Engineer: Which surface of the target does this minibinder cover? The target is a tellurite resistance protein from Myxococcota, possibly a single domain of it.

Target sequence: MDVLPETVREVRATPVFDEITLPKGLRQSHRTRADTWGRIEVLEGRLRYVILEPEREEHELTPGAPGVITPGAAHEVVPLGPVRFRVVFLRAE

Starting binder, 91 residues: NYFEEFLRRNREYLKQLLDFMRESLEDGDEDAIFIAIQAIFDFVEENGVDSESLREVISALERAVKRLEEGDFDEELKAFARSKLSQLKSQ

Computed backbone of the complex, before any changes:
Amino acid sequence: MDVLPETVREVRATPVFDEITLPKGLRQSHRTRADTWGRIEVLEGRLRYVILEPEREEHELTPGAPGVITPGAAHEVVPLGPVRFRVVFLRAE
Amino acid sequence: NYFEEFLRRNREYLKQLLDFMRESLEDGDEDAIFIAIQAIFDFVEENGVDSESLREVISALERAVKRLEEGDFDEELKAFARSKLSQLKSQ
């Protein structure tokens, strides 16, 4: 899992999702645009974060252990029980 | 009671999603727009909403599609938005 560059800034955060409200697009393969990073911030519970490209990786996300979405990389999220999380989009200035 | 509180929370959440979509459209944030439309569609499909809320969602999506069509946005995003609007209107 990549590290967020220090040169990116937060653009927008989604509302908080839970294991019920999580958009299906995030449970299926999804990509951001080539210029957009993401930070998956878990507020409560556990979330499986799957990176599909270039090679499959699986990470468990928890409060204090966020996920990093690399621009253009296919990924998905899967709740590991009750969870509350949001996605923060980031771009270079 | 529990059912009434559940409906109130669902309506509050739908408002948050609609506000998020509107703000993302104003800023032209395509990734946020995509997530907003997906989240709204999934919420309506999975939870159902009353007739007034459905009309509000359709109206908001019609404005979103118009805004996307008038701007220089990604064609896949435009197609996605049109598809979700069409699916909601066919219900």

Analyst: It covers a nonpolar patch that includes target Pro15, Phe17, Pro23, Leu26 and Phe89, bordered by the positively charged Arg12, Lys24, Arg33 and Arg91. The binder's first two helices make most of the contacts. All the complexes are computed models, and the binding outcomes drawn from them are predictions, not measurements. Each variant is compared with the incumbent, the best design so far.

Engineer: What does E70G do in binder helix 3?

Analyst: It is predicted to be tolerated. Neither glutamate nor glycine makes a lasting contact with the target here. Glycine can destabilize a helix, but no such cost is apparent. The starting design remains the incumbent.

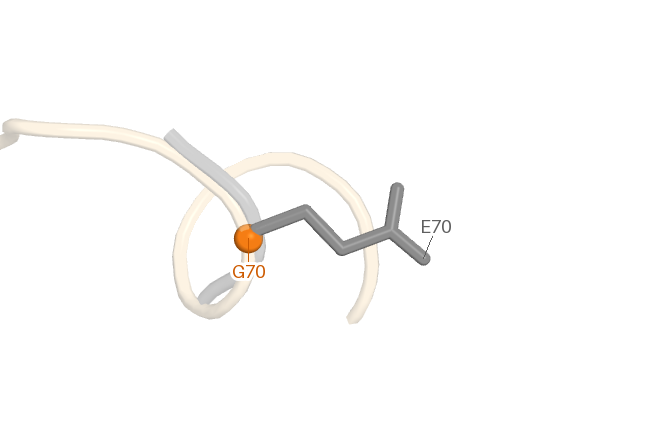
The E70G site has no target residue near enough to draw; close-ups show the old side chain in gray, the new one in orange and target residues in blue. Throughout, dashed lines are the polar contacts of just the one model drawn; some don't hold up in repeat predictions, and the text doesn't count them.

Engineer: And N47L, in helix 2?

Analyst: That variant is expected to be a stronger binder and becomes the incumbent. Binder Asn47 has no consistent partner, whereas leucine grazes target Ile20 and Thr21. Elsewhere, binder Tyr13 gains a hydrogen bond to the backbone of target Val16, and binder Glu45 loses its salt bridge to target Lys24. A nonpolar side chain may suit this edge better, though such light contact is only a partial explanation.

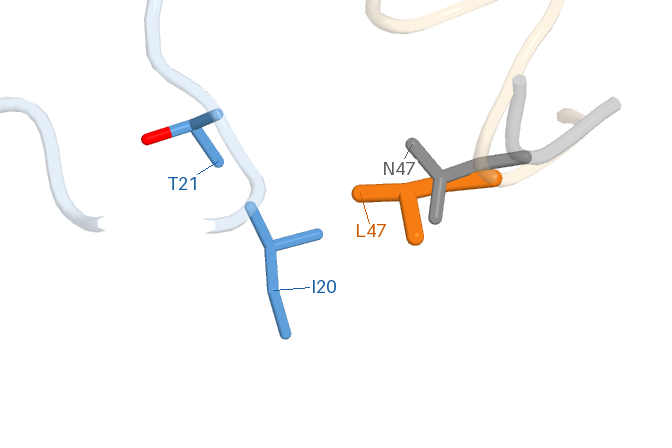
N47L is shown with target Ile20 and Thr21.

Engineer: With Leu47 in place, how does E23Q fare in helix 1?

Analyst: It is predicted to be damaging, so Glu23 stays. The glutamate makes a salt bridge and a backbone hydrogen bond with target Arg12, while glutamine offers only a hydrogen bond. Since the two are similar in size, the likely cost is the loss of negative charge near the arginine.

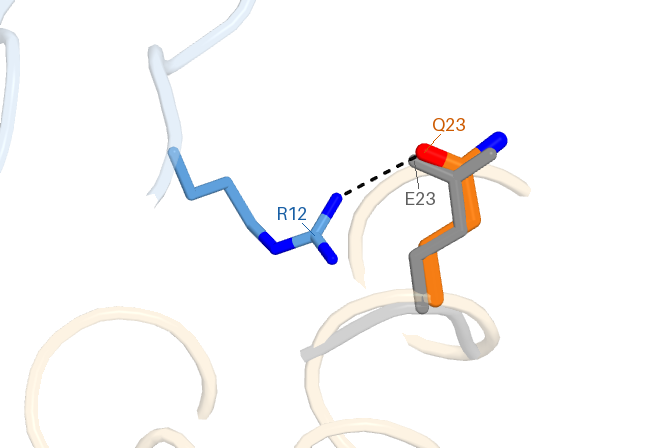
E23Q is shown beside target Arg12.

Engineer: What about I35E, in helix 2?

Analyst: A far weaker binder is expected, and the substitution is dropped. Binder Ile35 rests against target Phe17 and Leu26. The glutamate variant cannot be placed reliably on the target, so its contacts are unknown. A charge probably sits poorly on this nonpolar patch, where it would have to shed water with little in return.

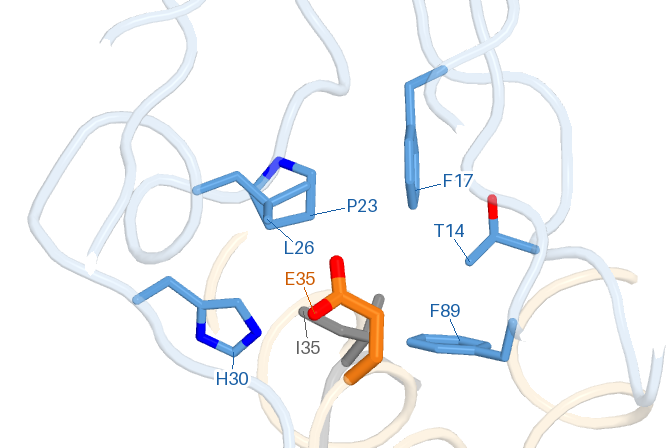
I35E is shown with target Thr14, Phe17, Pro23, Leu26, His30 and Phe89.

Engineer: How does E46S, further along that helix, compare?

Analyst: Predicted binding is about the same, and the incumbent stands. Binder Glu46 forms a salt bridge with target Lys24, and serine has no regular contact to replace it. That ion pair appears dispensable, perhaps because water competes for both charges.

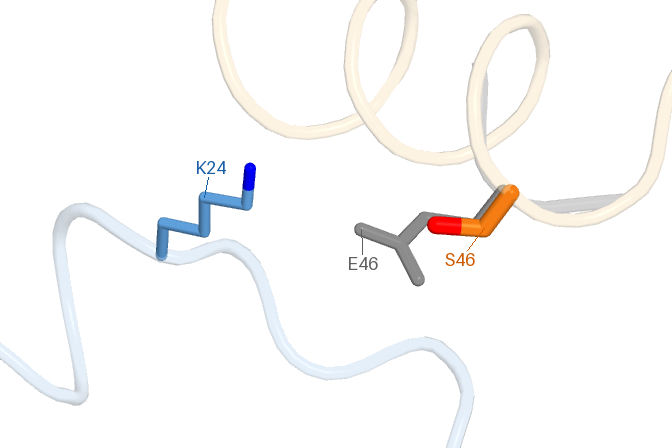
E46S appears next to target Lys24.

Engineer: And D42A, one turn back?

Analyst: This is predicted to be tolerated, without displacing the incumbent. Binder Asp42 lies against target Lys24 and hydrogen-bonds to its backbone, while alanine only brushes target Thr21, Leu22 and Pro23. Other contacts lapse too, including that of binder Ala39 with target Pro23. The contacts do not explain why these losses cost so little.

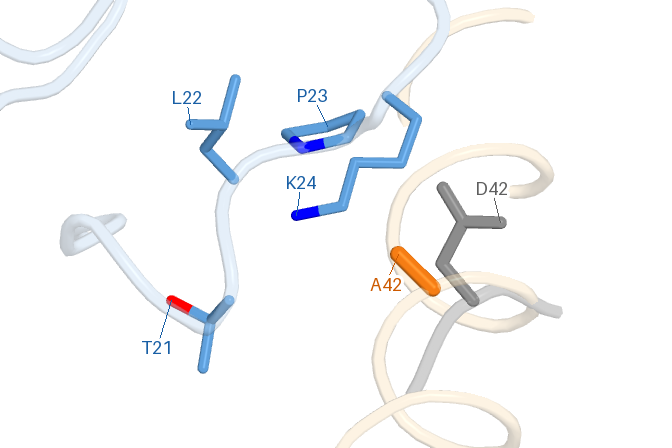
D42A is shown with target Thr21, Leu22, Pro23 and Lys24.

Engineer: What happens with D31E, near the start of helix 2?

Analyst: The variant is expected to be a weaker binder and is set aside. Binder Asp31 nestles among target Thr32, Arg33, Thr36 and Phe89, hydrogen-bonding to Thr36 and the Arg33 backbone. Glutamate still touches Thr32 and Phe89 but trades those bonds for one to target His30. The charge is unchanged, so the extra methylene probably carries the carboxylate past its partners.

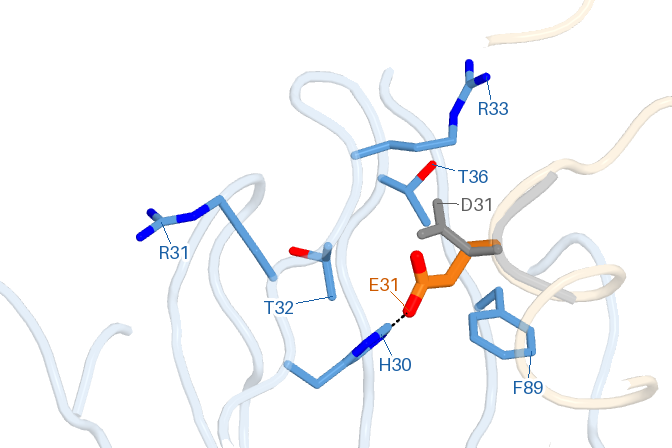
D31E is shown among target His30, Arg31, Thr32, Arg33, Thr36 and Phe89.

Engineer: Back at binder position 35, what does I35S do?

Analyst: It is predicted to be severely damaging, and isoleucine stays. The packing against target Phe17 and Leu26 gives way to glancing contact with target Leu26 and Phe89, and binder Gln38 and Asp42 shift partners. Serine is uncharged, so this suggests that the site needs nonpolar bulk and that avoiding charge is not enough.

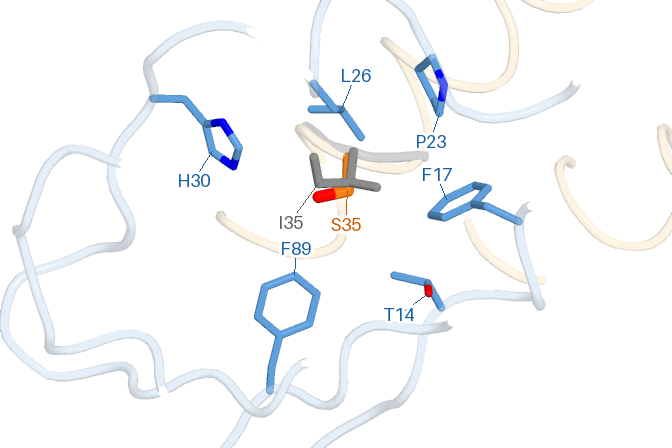
I35S appears with target Thr14, Phe17, Pro23, Leu26, His30 and Phe89.

Engineer: How about S24A, in helix 1?

Analyst: This substitution is predicted to be advantageous, and it joins Leu47 in the incumbent. Serine and alanine both just skim target Arg12. Salt bridges form from binder Asp29 to target Arg12 and from binder Asp31 to target Arg91. Meanwhile, binder Glu23 loses its bonds to Arg12, and binder Ala32 leaves target Phe89. Alanine's preference for helices may help, or the rearranged charge pairs may, but its own contact does not account for the gain.

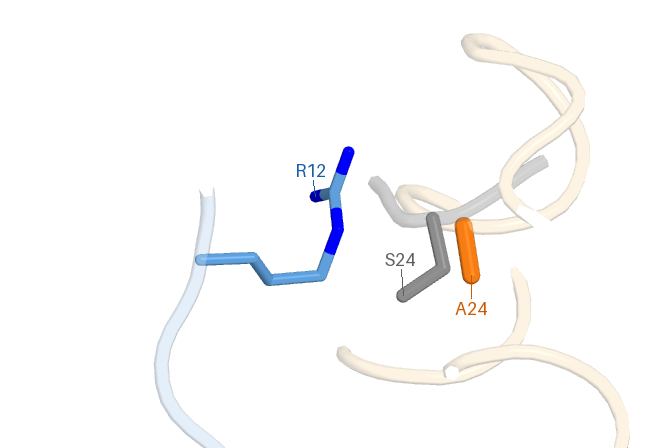
S24A is shown beside target Arg12.

Engineer: On that background, what comes of Y13H in helix 1?

Analyst: No real change in binding is predicted, so tyrosine is kept. Binder Tyr13 lies against target Pro15, Val16 and Thr21 and hydrogen-bonds to the Val16 backbone. Histidine lacks that bond and settles against target Phe17 and Thr21. New packing by binder Gln16, Ala39 and Phe43 may compensate, even as binder Ile35 loses touch with Phe17.

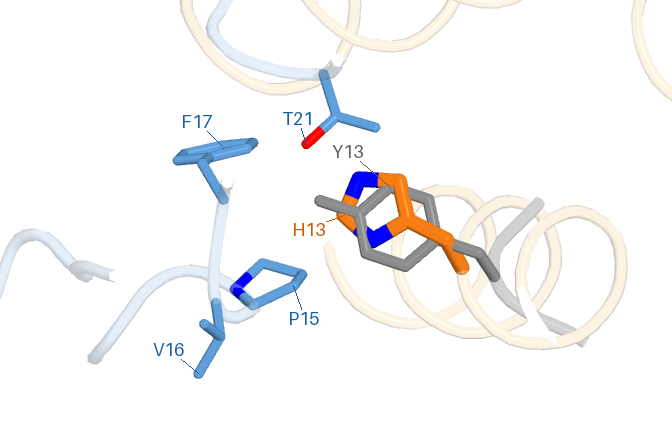
Y13H is shown with target Pro15, Val16, Phe17 and Thr21.

Engineer: And Y13F?

Analyst: It too is predicted to be tolerated, leaving the incumbent in place. Phenylalanine has no hydroxyl to bond with target Val16, but its ring meets target Pro15, Phe17 and Thr21. Together, the two variants suggest that several aromatic rings can serve here and that the hydrogen bond is optional.

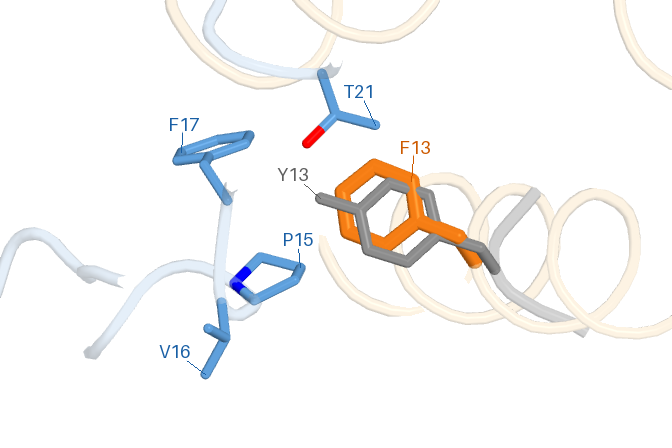
Y13F appears with target Pro15, Val16, Phe17 and Thr21.

Engineer: What does A39T do in helix 2?

Analyst: It is expected to give a weaker binder and is not kept. Binder Ala39 touches target Pro23, and threonine reaches target Phe17 as well. However, binder Ile35, Gln38 and Glu46 lose their respective contacts with target Phe17, Pro23 and Lys24. The branched side chain may crowd a close fit, and it is also less suited to a helix than alanine.

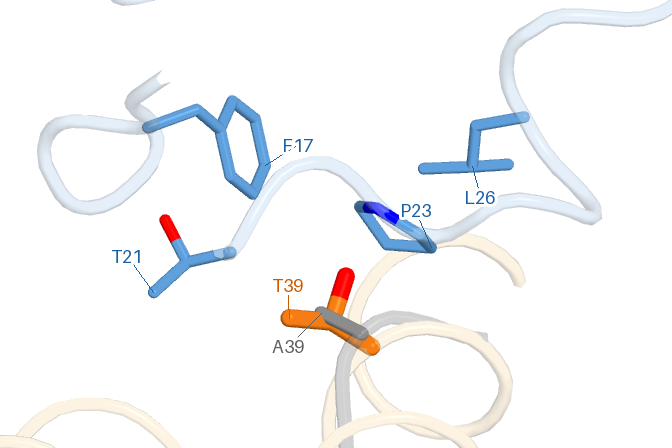
A39T is shown with target Phe17, Thr21, Pro23 and Leu26.

Engineer: How does I35E fare now that the binder carries Ala24?

Analyst: Again it is predicted to be highly damaging, and Ile35 remains. This time glutamate is modeled against target Leu26 and Phe89, where isoleucine meets Phe17 and Leu26. That puts a carboxylate on nonpolar side chains, supporting the inference that this position needs a hydrophobic residue.

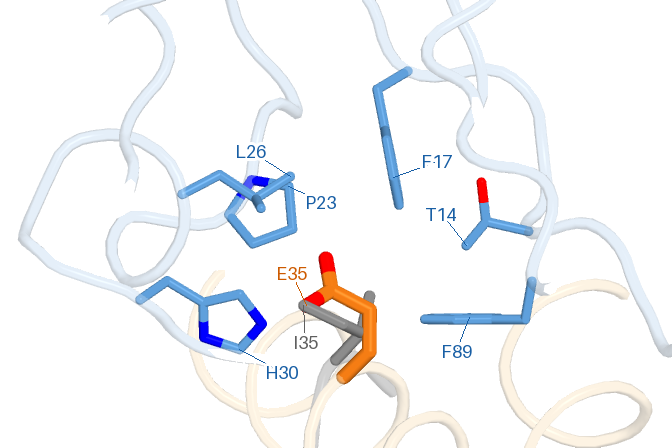
I35E is drawn among target Thr14, Phe17, Pro23, Leu26, His30 and Phe89.

Engineer: What about D31Q?

Analyst: That variant is expected to be a much weaker binder and is discarded. Glutamine keeps only the contact with target Phe89, giving up aspartate's hydrogen bonds to target Arg33 and Thr36 and its salt bridge to target Arg91. Binder Glu30 also parts from Arg33. Read alongside D31E, this suggests that both short reach and negative charge matter.

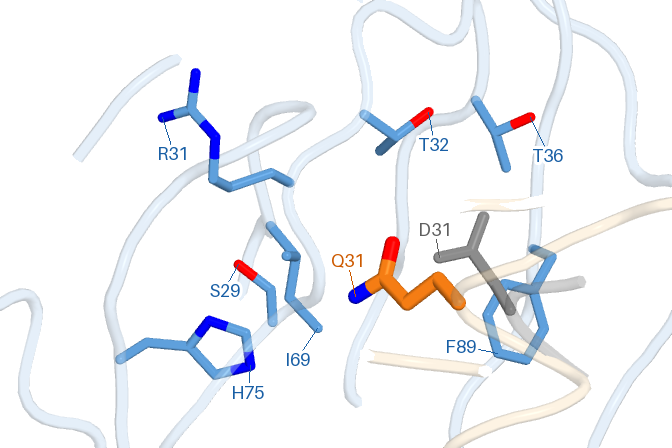
D31Q is shown with target residues including Arg31, Thr32, Thr36 and Phe89.

Engineer: And F34E, also in helix 2?

Analyst: It is predicted to be strongly advantageous, and the variant becomes the incumbent. Binder Phe34 leans on target His30, whereas glutamate forms a salt bridge with target Arg33. Binder Asp31 gains a bridge to that arginine too, and binder Ala32 returns to target Phe89. Better charge pairing plausibly outweighs two apparent costs: Asp31 comes near the negative target Asp35, and binder Ile35 loses contact with target Phe17.

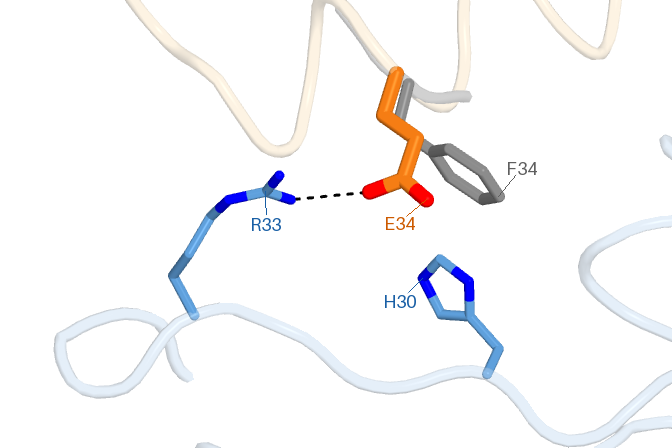
F34E is shown with target His30 and Arg33.

Engineer: With Glu34 carried forward, what does E30G do at the start of that helix?

Analyst: Binding is expected to stay about level, so the incumbent holds. Binder Glu30 lies along target Arg33 and forms a salt bridge with it, while glycine hardly reaches it. Other binder acids already engage this arginine, which may make Glu30 redundant.

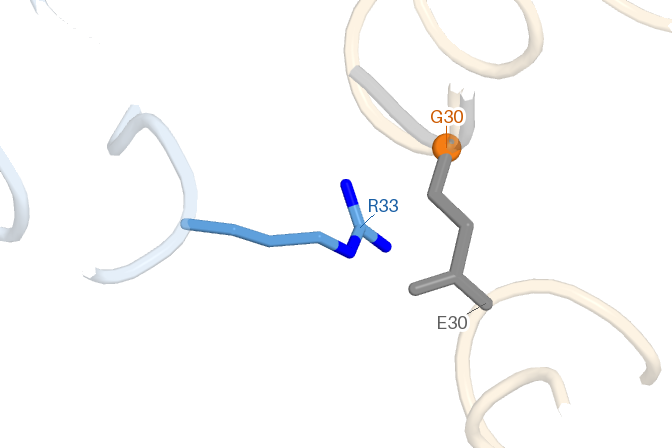
E30G appears beside target Arg33.

Engineer: How does E23D compare, in helix 1?

Analyst: It is predicted to be tolerated but is not adopted. In this background, glutamate and aspartate both make only faint contact with target Arg12. Given the earlier E23Q result, a nearby negative charge may be useful without a fixed salt bridge, although glutamine is untested alongside Ala24.

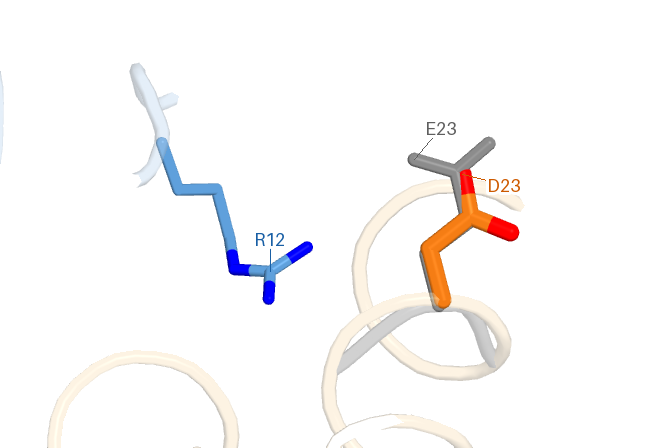
E23D is shown next to target Arg12.

Engineer: Which design comes out best overall?

Analyst: The one carrying N47L, S24A and F34E. It is expected to be a far stronger binder than the starting design, and its interface is modeled with confidence.

Its sequence: NYFEEFLRRNREYLKQLLDFMREALEDGDEDAIEIAIQAIFDFVEELGVDSESLREVISALERAVKRLEEGDFDEELKAFARSKLSQLKSQ

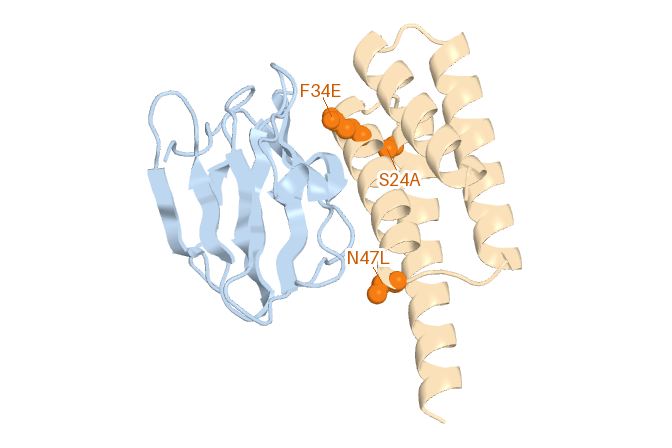
The whole final complex shows the target in pale blue and the binder in pale orange, with side chains that differ from the start as orange spheres.

Engineer: So what does this target want from a binder?

Analyst: The predictions favor a nonpolar center flanked by acids that face the target's arginines. Binder position 35 needs hydrophobic bulk, with isoleucine ending up against target Pro23, Leu26 and His30, and position 39 does better with small alanine than with threonine. Position 31 favors aspartate, which reaches target Arg33, Thr36 and Arg91, and position 34 favors glutamate facing Arg33. Alanine at binder position 24, leucine at 47 and an acid at 23 are also preferred, for less certain reasons. Binder Phe20, Asp27 and Asp29 cover the area around target Arg12, though no variant tests them.

Any of the three aromatic residues tried serves at binder position 13, and the acids at 30, 42, 46 and 70 each appear dispensable on their own. What the predictions disfavor is an acidic or small polar residue at 35, a longer side chain at 31, especially a neutral one, threonine at 39, and loss of the charge at 23.